Researcher: The target is a bacterial methylated-DNA--protein-cysteine methyltransferase, and the site is a patch of helices and loops. The binder is a nanobody, numbered sequentially along its chain.

Target: MTVPNLFEQVYGLVRQVPSGRVVTYGQVAWALGRPRIARQVGWAMRACPNDVPWHRVVNGQGRLSTRPKIGNVNPQRMLLEAEGVHFELDGRIDLVVYGWDGWQQG

Starting nanobody: EVQLVESGGGLVQPGGSLTLSCAASGSTFRIVLMAWYRQAPGKKRELVAGIVNIGAAKYMDSVKGRFTISRDNAKNSVYLQMNSLRAEDTAVYYCAAHELPRLDYVYWGQGTLVTVSS

Structure prediction before any mutation:
Amino acid sequence: MTVPNLFEQVYGLVRQVPSGRVVTYGQVAWALGRPRIARQVGWAMRACPNDVPWHRVVNGQGRLSTRPKIGNVNPQRMLLEAEGVHFELDGRIDLVVYGWDGWQQG
Amino acid sequence: EVQLVESGGGLVQPGGSLTLSCAASGSTFRIVLMAWYRQAPGKKRELVAGIVNIGAAKYMDSVKGRFTISRDNAKNSVYLQMNSLRAEDTAVYYCAAHELPRLDYVYWGQGTLVTVSS
């Protein structure tokens, strides 16, 4: 029996986020019982396996952590828009509408 | 490391069609977005079309309805079907690939020239 390492625990939580919903780095950290590790959640998303829906994790303001350097293409935005997430004119996601708060606490 | 090789450029008359192809090789498992950019002489490089691994695509306004981007994940390849070509589509077309987790890091091909002329 092996306790999953921190990144594996993060991936397990993020895989549960449904299509068309987002969570914040802080929400993931809180769901692990470790509210101060939001930065490490960000590191996990950069290293994640391809089956982890990393694109559904945004910052506390509803903003994406990445910006394209060339053109107006952001892969995270494209993935979220394909799932029905609407972006405001200033590039934010309305977390009241699209935020997910659903991890079960036993 | 990812290498991109474009093909399919050439000379075509206005109203004609071309298909550009781009094959990616190397460590391609982290590629999320593949895209076509173009650069005409004296102009800034501009996005033409992009497609993410799940098939969602985005187009610049001037090519919507005329160009179609598609992707074959098994072959690590992206295609640009260009129809109803116009003189202003003349440019060097570059294939680009954007990597997870470095979404701001871009691999570029060498480019393929498309000339639309009578």

Modeller: The target's helices contribute Arg46, Trp54, Pro75, Met78 and Leu79, among others, while its loops include Asn50 and the stretch from Lys69 to Val73. All structures and binding outcomes here are computed predictions, not measurements.

Researcher: The starting nanobody is our reference until a variant improves on it. Its CDR2 residue Val52 rests against target Met78 and Leu79. What does p.Val52Ile do?

Modeller: Predicted affinity falls, so valine stays. No reliable binding pose emerges, but the extra carbon may crowd a closely fitting hydrophobic patch.

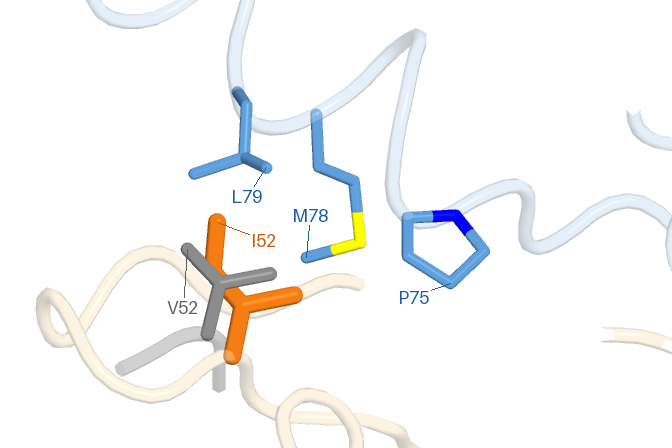
Binder p.Val52Ile, with the old side chain gray, the new one orange, and target Pro75, Met78 and Leu79 blue. Here and below, any dashes link polar atoms that lie close in one sampled model; only those that persist from model to model count as bonds in the text.

Researcher: What about p.Val32Met with p.Ile51Leu? Val32 in CDR1 contacts target Trp54, and Ile51 in CDR2 grazes target Met78.

Modeller: This variant is a poorer predicted binder and is dropped. Its placement is uncertain, and either the longer methionine or leucine's different branching could be responsible.

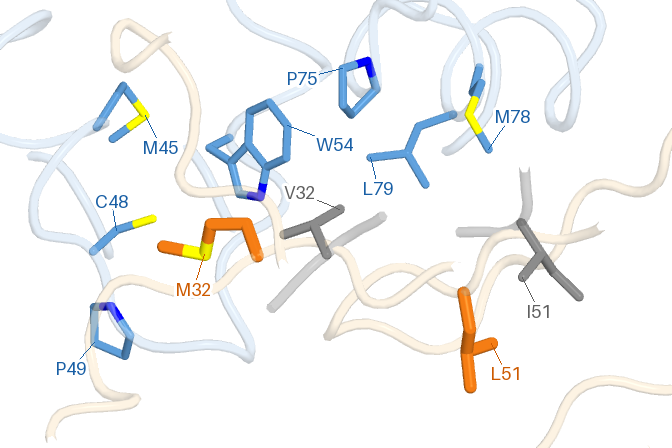
Binder p.Val32Met and p.Ile51Leu, with target residues including Trp54, Met78 and Leu79.

Researcher: And p.Ile51Val alone, at that marginal contact with target Met78?

Modeller: Predicted affinity is about the same, and the reference stands. Valine also only grazes Met78, so isoleucine's extra carbon probably adds little.

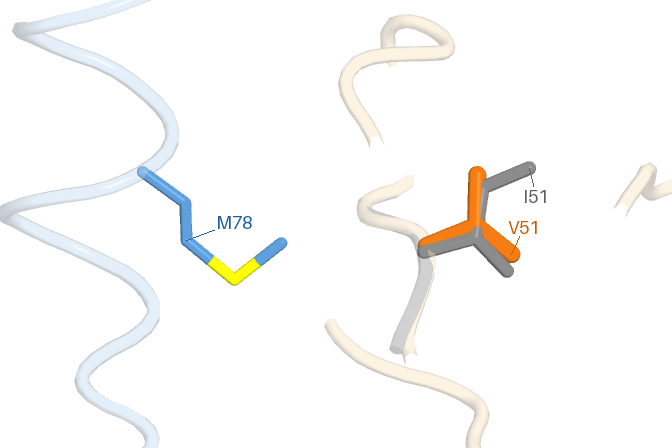
Binder p.Ile51Val beside target Met78.

Researcher: Back at Val52, against target Met78 and Leu79, how does p.Val52Met fare?

Modeller: It lowers predicted affinity and leaves no dependable pose, so it is set aside. Both branched and flexible larger replacements lose ground, which suggests limited room here.

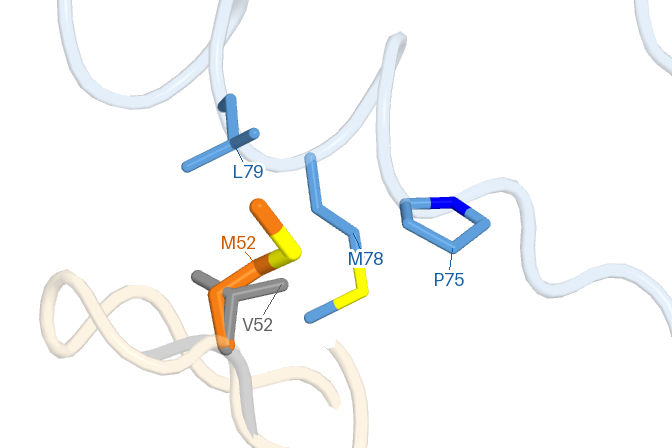
Binder p.Val52Met laid onto the earlier pose, with target Pro75, Met78 and Leu79.

Researcher: Its CDR2 neighbour Asn53 just brushes target Leu79. What happens with p.Asn53Leu?

Modeller: The result is a poorer predicted binder, so asparagine remains. The variant cannot be placed with confidence, and so faint an original contact does not explain the loss.

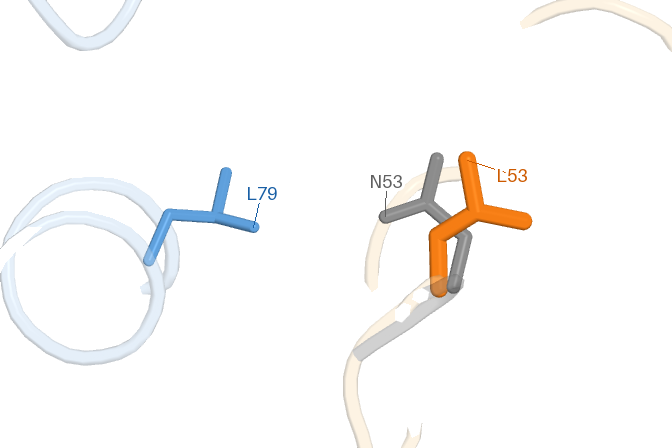
Binder p.Asn53Leu beside target Leu79.

Researcher: In CDR3, Asp104 lies against target Lys69. What about p.Asp104Ser?

Modeller: Predicted affinity holds roughly level, and the reference keeps aspartate. Serine makes only a glancing contact with target Arg67, suggesting that the contact with Lys69 from this position is dispensable.

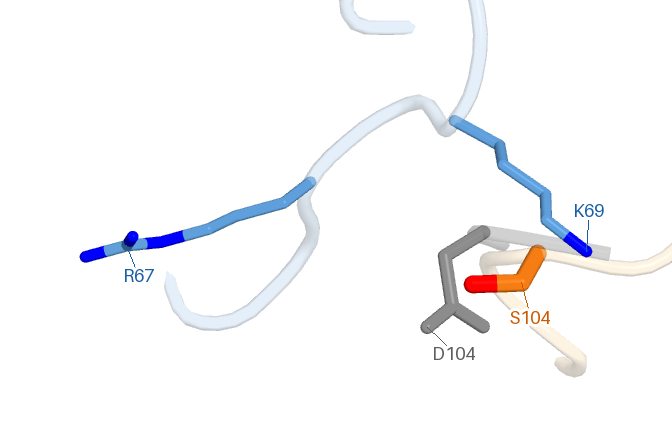
Binder p.Asp104Ser with target Arg67 and Lys69.

Researcher: Take p.Arg30Ile with p.Val106Asp. Arg30 in CDR1 hardly reaches target Asn50, and Val106 in CDR3 has no consistent partner.

Modeller: Predicted affinity rises, and this becomes the reference. Ile30 settles against Asn50, while Asp106 forms a salt bridge with target Lys69. Binder Pro101 also gains contact with target Trp54, and binder Leu103 loses target Thr66. Closer packing and the pairing of opposite charges could both help, but neither mutation is tested alone.

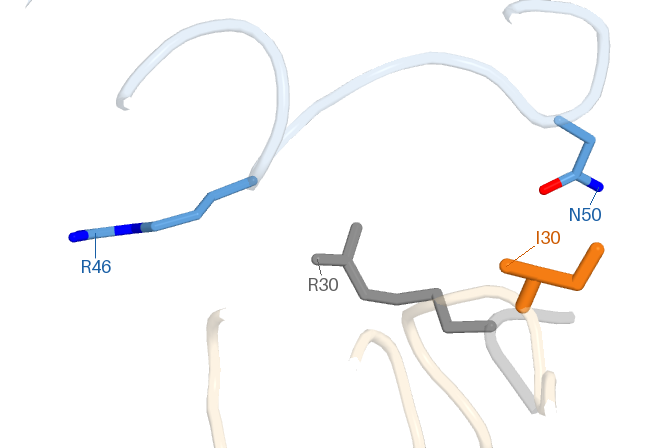
Binder p.Arg30Ile with target Arg46 and Asn50.

Researcher: What about p.Asn53Leu with p.Arg102Leu? Binder Asn53 skims target Leu79, and Arg102 in CDR3 lies along target Met45 and Arg46.

Modeller: Predicted affinity falls sharply, with no trustworthy pose, and neither mutation is kept. The mutation at 53 is already unfavourable alone. The larger loss hints that Leu102 adds a cost, although the reference has also changed.

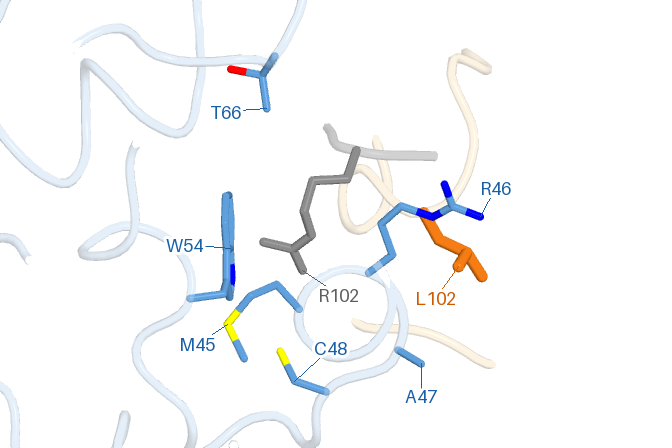
Binder p.Arg102Leu laid onto the earlier pose, with target residues including Met45 and Arg46.

Researcher: And p.Lys58Met with p.Arg102Ile? Lys58 in CDR2 hydrogen-bonds to the backbone of target Asn72 and touches target Val73, while binder Arg102 meets target Met45 and Arg46.

Modeller: This is a far poorer predicted binder, so the reference is unchanged. Its pose is unresolved. Methionine cannot donate lysine's side-chain hydrogen bond, and branched isoleucine may fit badly at 102, but their effects cannot be separated.

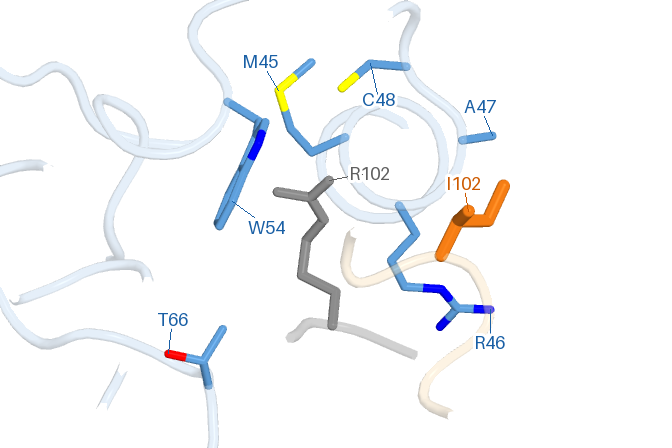
Binder p.Arg102Ile laid onto the earlier pose, with target residues including Met45 and Arg46.

Researcher: Leu100 in CDR3 has no stable target contact in the current reference. What does p.Leu100Gly do?

Modeller: It gives a better predicted binder, which becomes the reference. Gly100 lightly touches target Trp54, binder Pro101 gains target Arg46 and Cys48, and binder Val32 shifts from target Trp54 to Leu79. Binder Asp104 loses a salt bridge to target Lys69. Less bulk and more backbone freedom may let CDR3 seat its proline better.

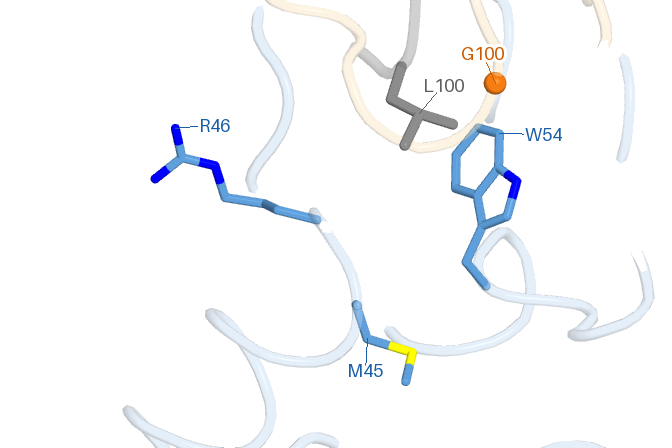
Binder p.Leu100Gly with target Met45, Arg46 and Trp54.

Researcher: Consider p.Lys58Asn with p.Pro101Val. Binder Lys58 still meets the target's Asn72 backbone and Val73, and Pro101 sits against target Arg46, Cys48 and Trp54.

Modeller: Predicted affinity drops steeply, and both mutations are discarded. Without a reliable pose, the cause is open. Asparagine may be too short for the hydrogen bond, and valine lacks the ring that shapes the loop.

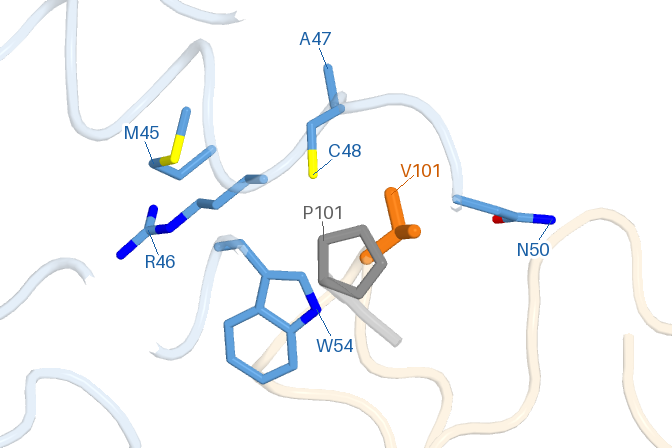
Binder p.Pro101Val with target residues including Arg46, Cys48 and Trp54.

Researcher: His98 in CDR3 leans on target Lys69. How does p.His98Thr compare?

Modeller: Predicted affinity rises, so threonine joins the reference. It keeps the Lys69 contact, and binder Arg102 picks up packing against target Arg46. A smaller polar side chain may fit more easily beside the lysine.

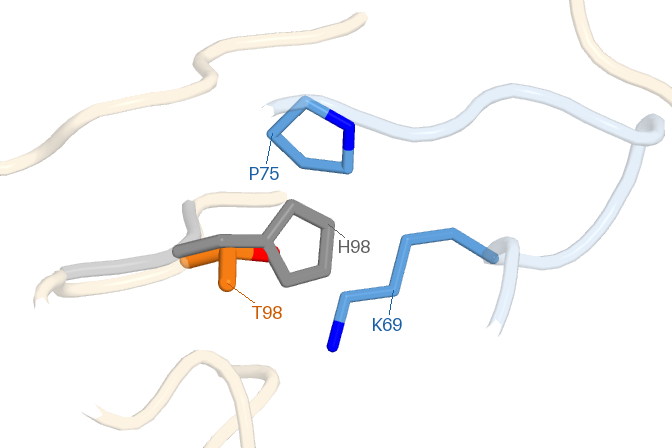
Binder p.His98Thr with target Lys69 and Pro75.

Researcher: What of p.Thr98Glu with p.Arg102Asp? Binder Thr98 touches target Lys69, and Arg102 contacts target Arg46, bringing like charges close.

Modeller: The pair makes a much poorer predicted binder, with no credible pose, and is dropped. Acids near these basic residues look complementary, but a salt bridge needs suitable geometry to repay the cost of shedding water. Either mutation might fall short there.

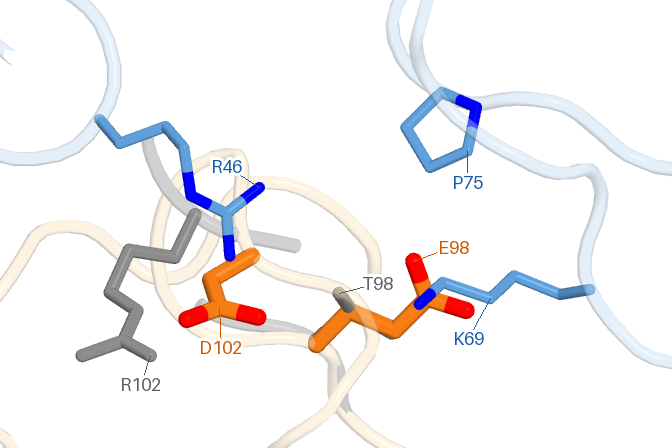
Binder p.Arg102Asp and p.Thr98Glu laid onto the earlier pose, with target Arg46, Lys69 and Pro75.

Researcher: And p.Ile54Val with p.Arg102Ser? Ile54 in CDR2 contacts target Leu79, and binder Arg102 remains beside target Arg46.

Modeller: This is a better predicted binder and the new reference. Val54 keeps the Leu79 contact, and Ser102 touches Arg46 without the like charge. Small, neutral serine may relieve repulsion while fitting where leucine, isoleucine or aspartate might not. However, every mutation at 102 comes with another, and Val54 could also account for this gain.

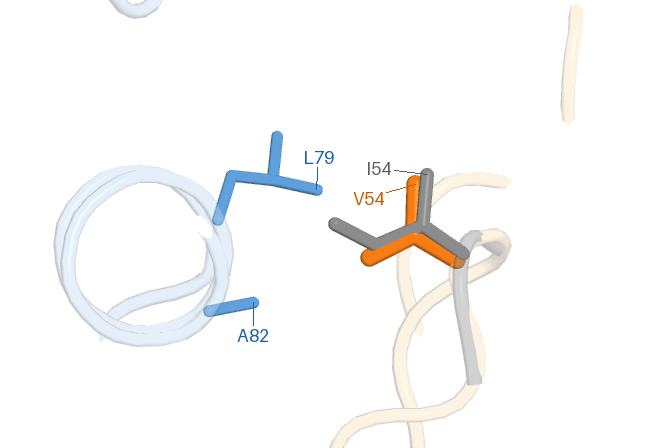
Binder p.Ile54Val with target Leu79 and Ala82.

Researcher: Leu33 in CDR1 rests on target Val73 and Pro75. What follows from p.Leu33Ile?

Modeller: A large fall in predicted affinity, so leucine stays. No convincing pose remains. These residues are the same size, which suggests that branching next to the backbone spoils the fit.

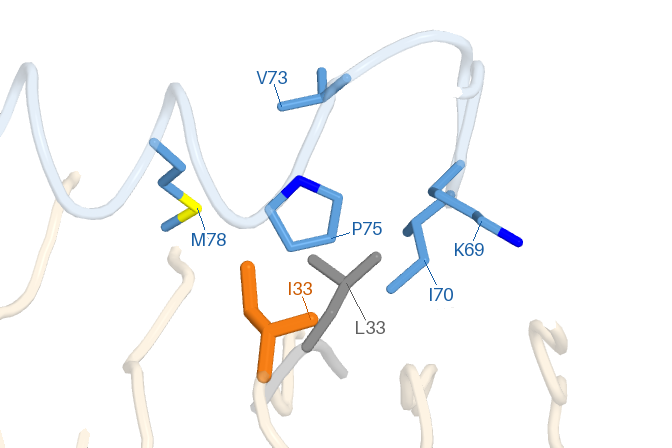
Binder p.Leu33Ile with target residues including Val73, Pro75 and Met78.

Researcher: Binder Asp104 now forms a salt bridge with target Arg46. What does p.Asp104Glu do?

Modeller: Predicted affinity is essentially unchanged, and aspartate is retained. The longer glutamate only brushes Arg46. Together with the serine variant, this suggests a tolerant position whose salt bridge adds little.

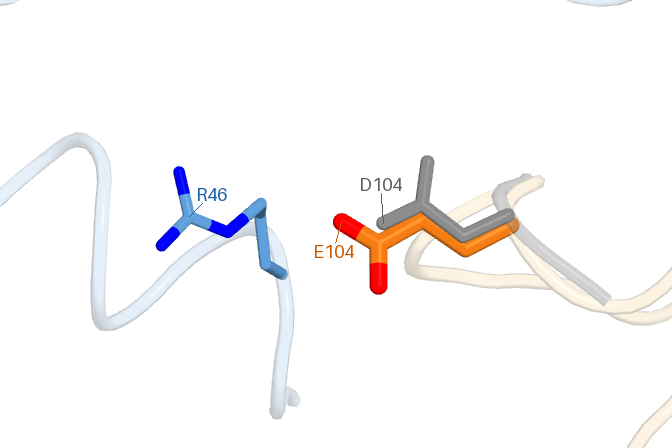
Binder p.Asp104Glu beside target Arg46.

Researcher: Which design comes out best overall?

Modeller: The one carrying p.Arg30Ile, p.Ile54Val, p.His98Thr, p.Leu100Gly, p.Arg102Ser and p.Val106Asp. It is a far better predicted binder than the start, with a confidently modelled interface.

Final nanobody: EVQLVESGGGLVQPGGSLTLSCAASGSTFIIVLMAWYRQAPGKKRELVAGIVNVGAAKYMDSVKGRFTISRDNAKNSVYLQMNSLRAEDTAVYYCAATEGPSLDYDYWGQGTLVTVSS

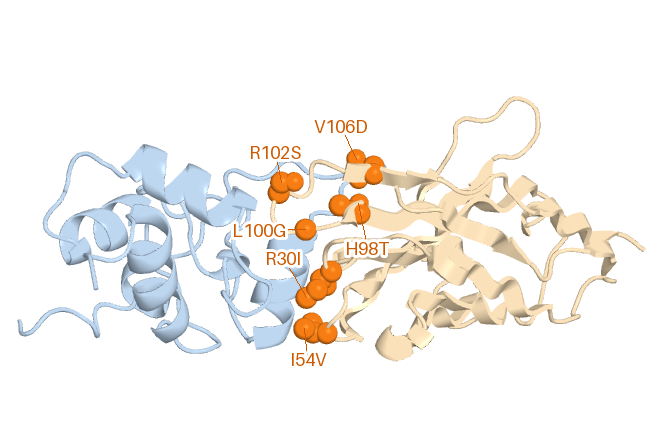
The final complex, with the target pale blue, the binder pale orange and side chains that differ from the start as orange spheres.

Researcher: So what does this target want from a binder?

Modeller: The predictions favor closely fitted aliphatic side chains on the target's Val73, Pro75, Met78 and Leu79 patch, especially binder Leu33 and Val52, with Val32 and Val54 alongside.

Along the target loop, they favor small, polar Thr98 and acidic Asp106 beside target Lys69, with binder Lys58 donating a hydrogen bond to the target's Asn72 backbone. Framework Tyr37 and Trp108 cover target Ile70, and binder Leu103 contacts target Trp54 and Lys69, though no variant tests those binder positions. Near target Arg46 and Trp54, the favored CDR3 has compact residues: Gly100, Pro101 and neutral Ser102.

The predictions argue against enlarging binder Val52, or placing isoleucine at 33 or leucine at 53. Paired mutations also caution, less directly, against replacing binder Lys58 or Pro101, putting bulky hydrophobic residues at 102, or adding acids at 98 and 102 simply because positive charges lie nearby.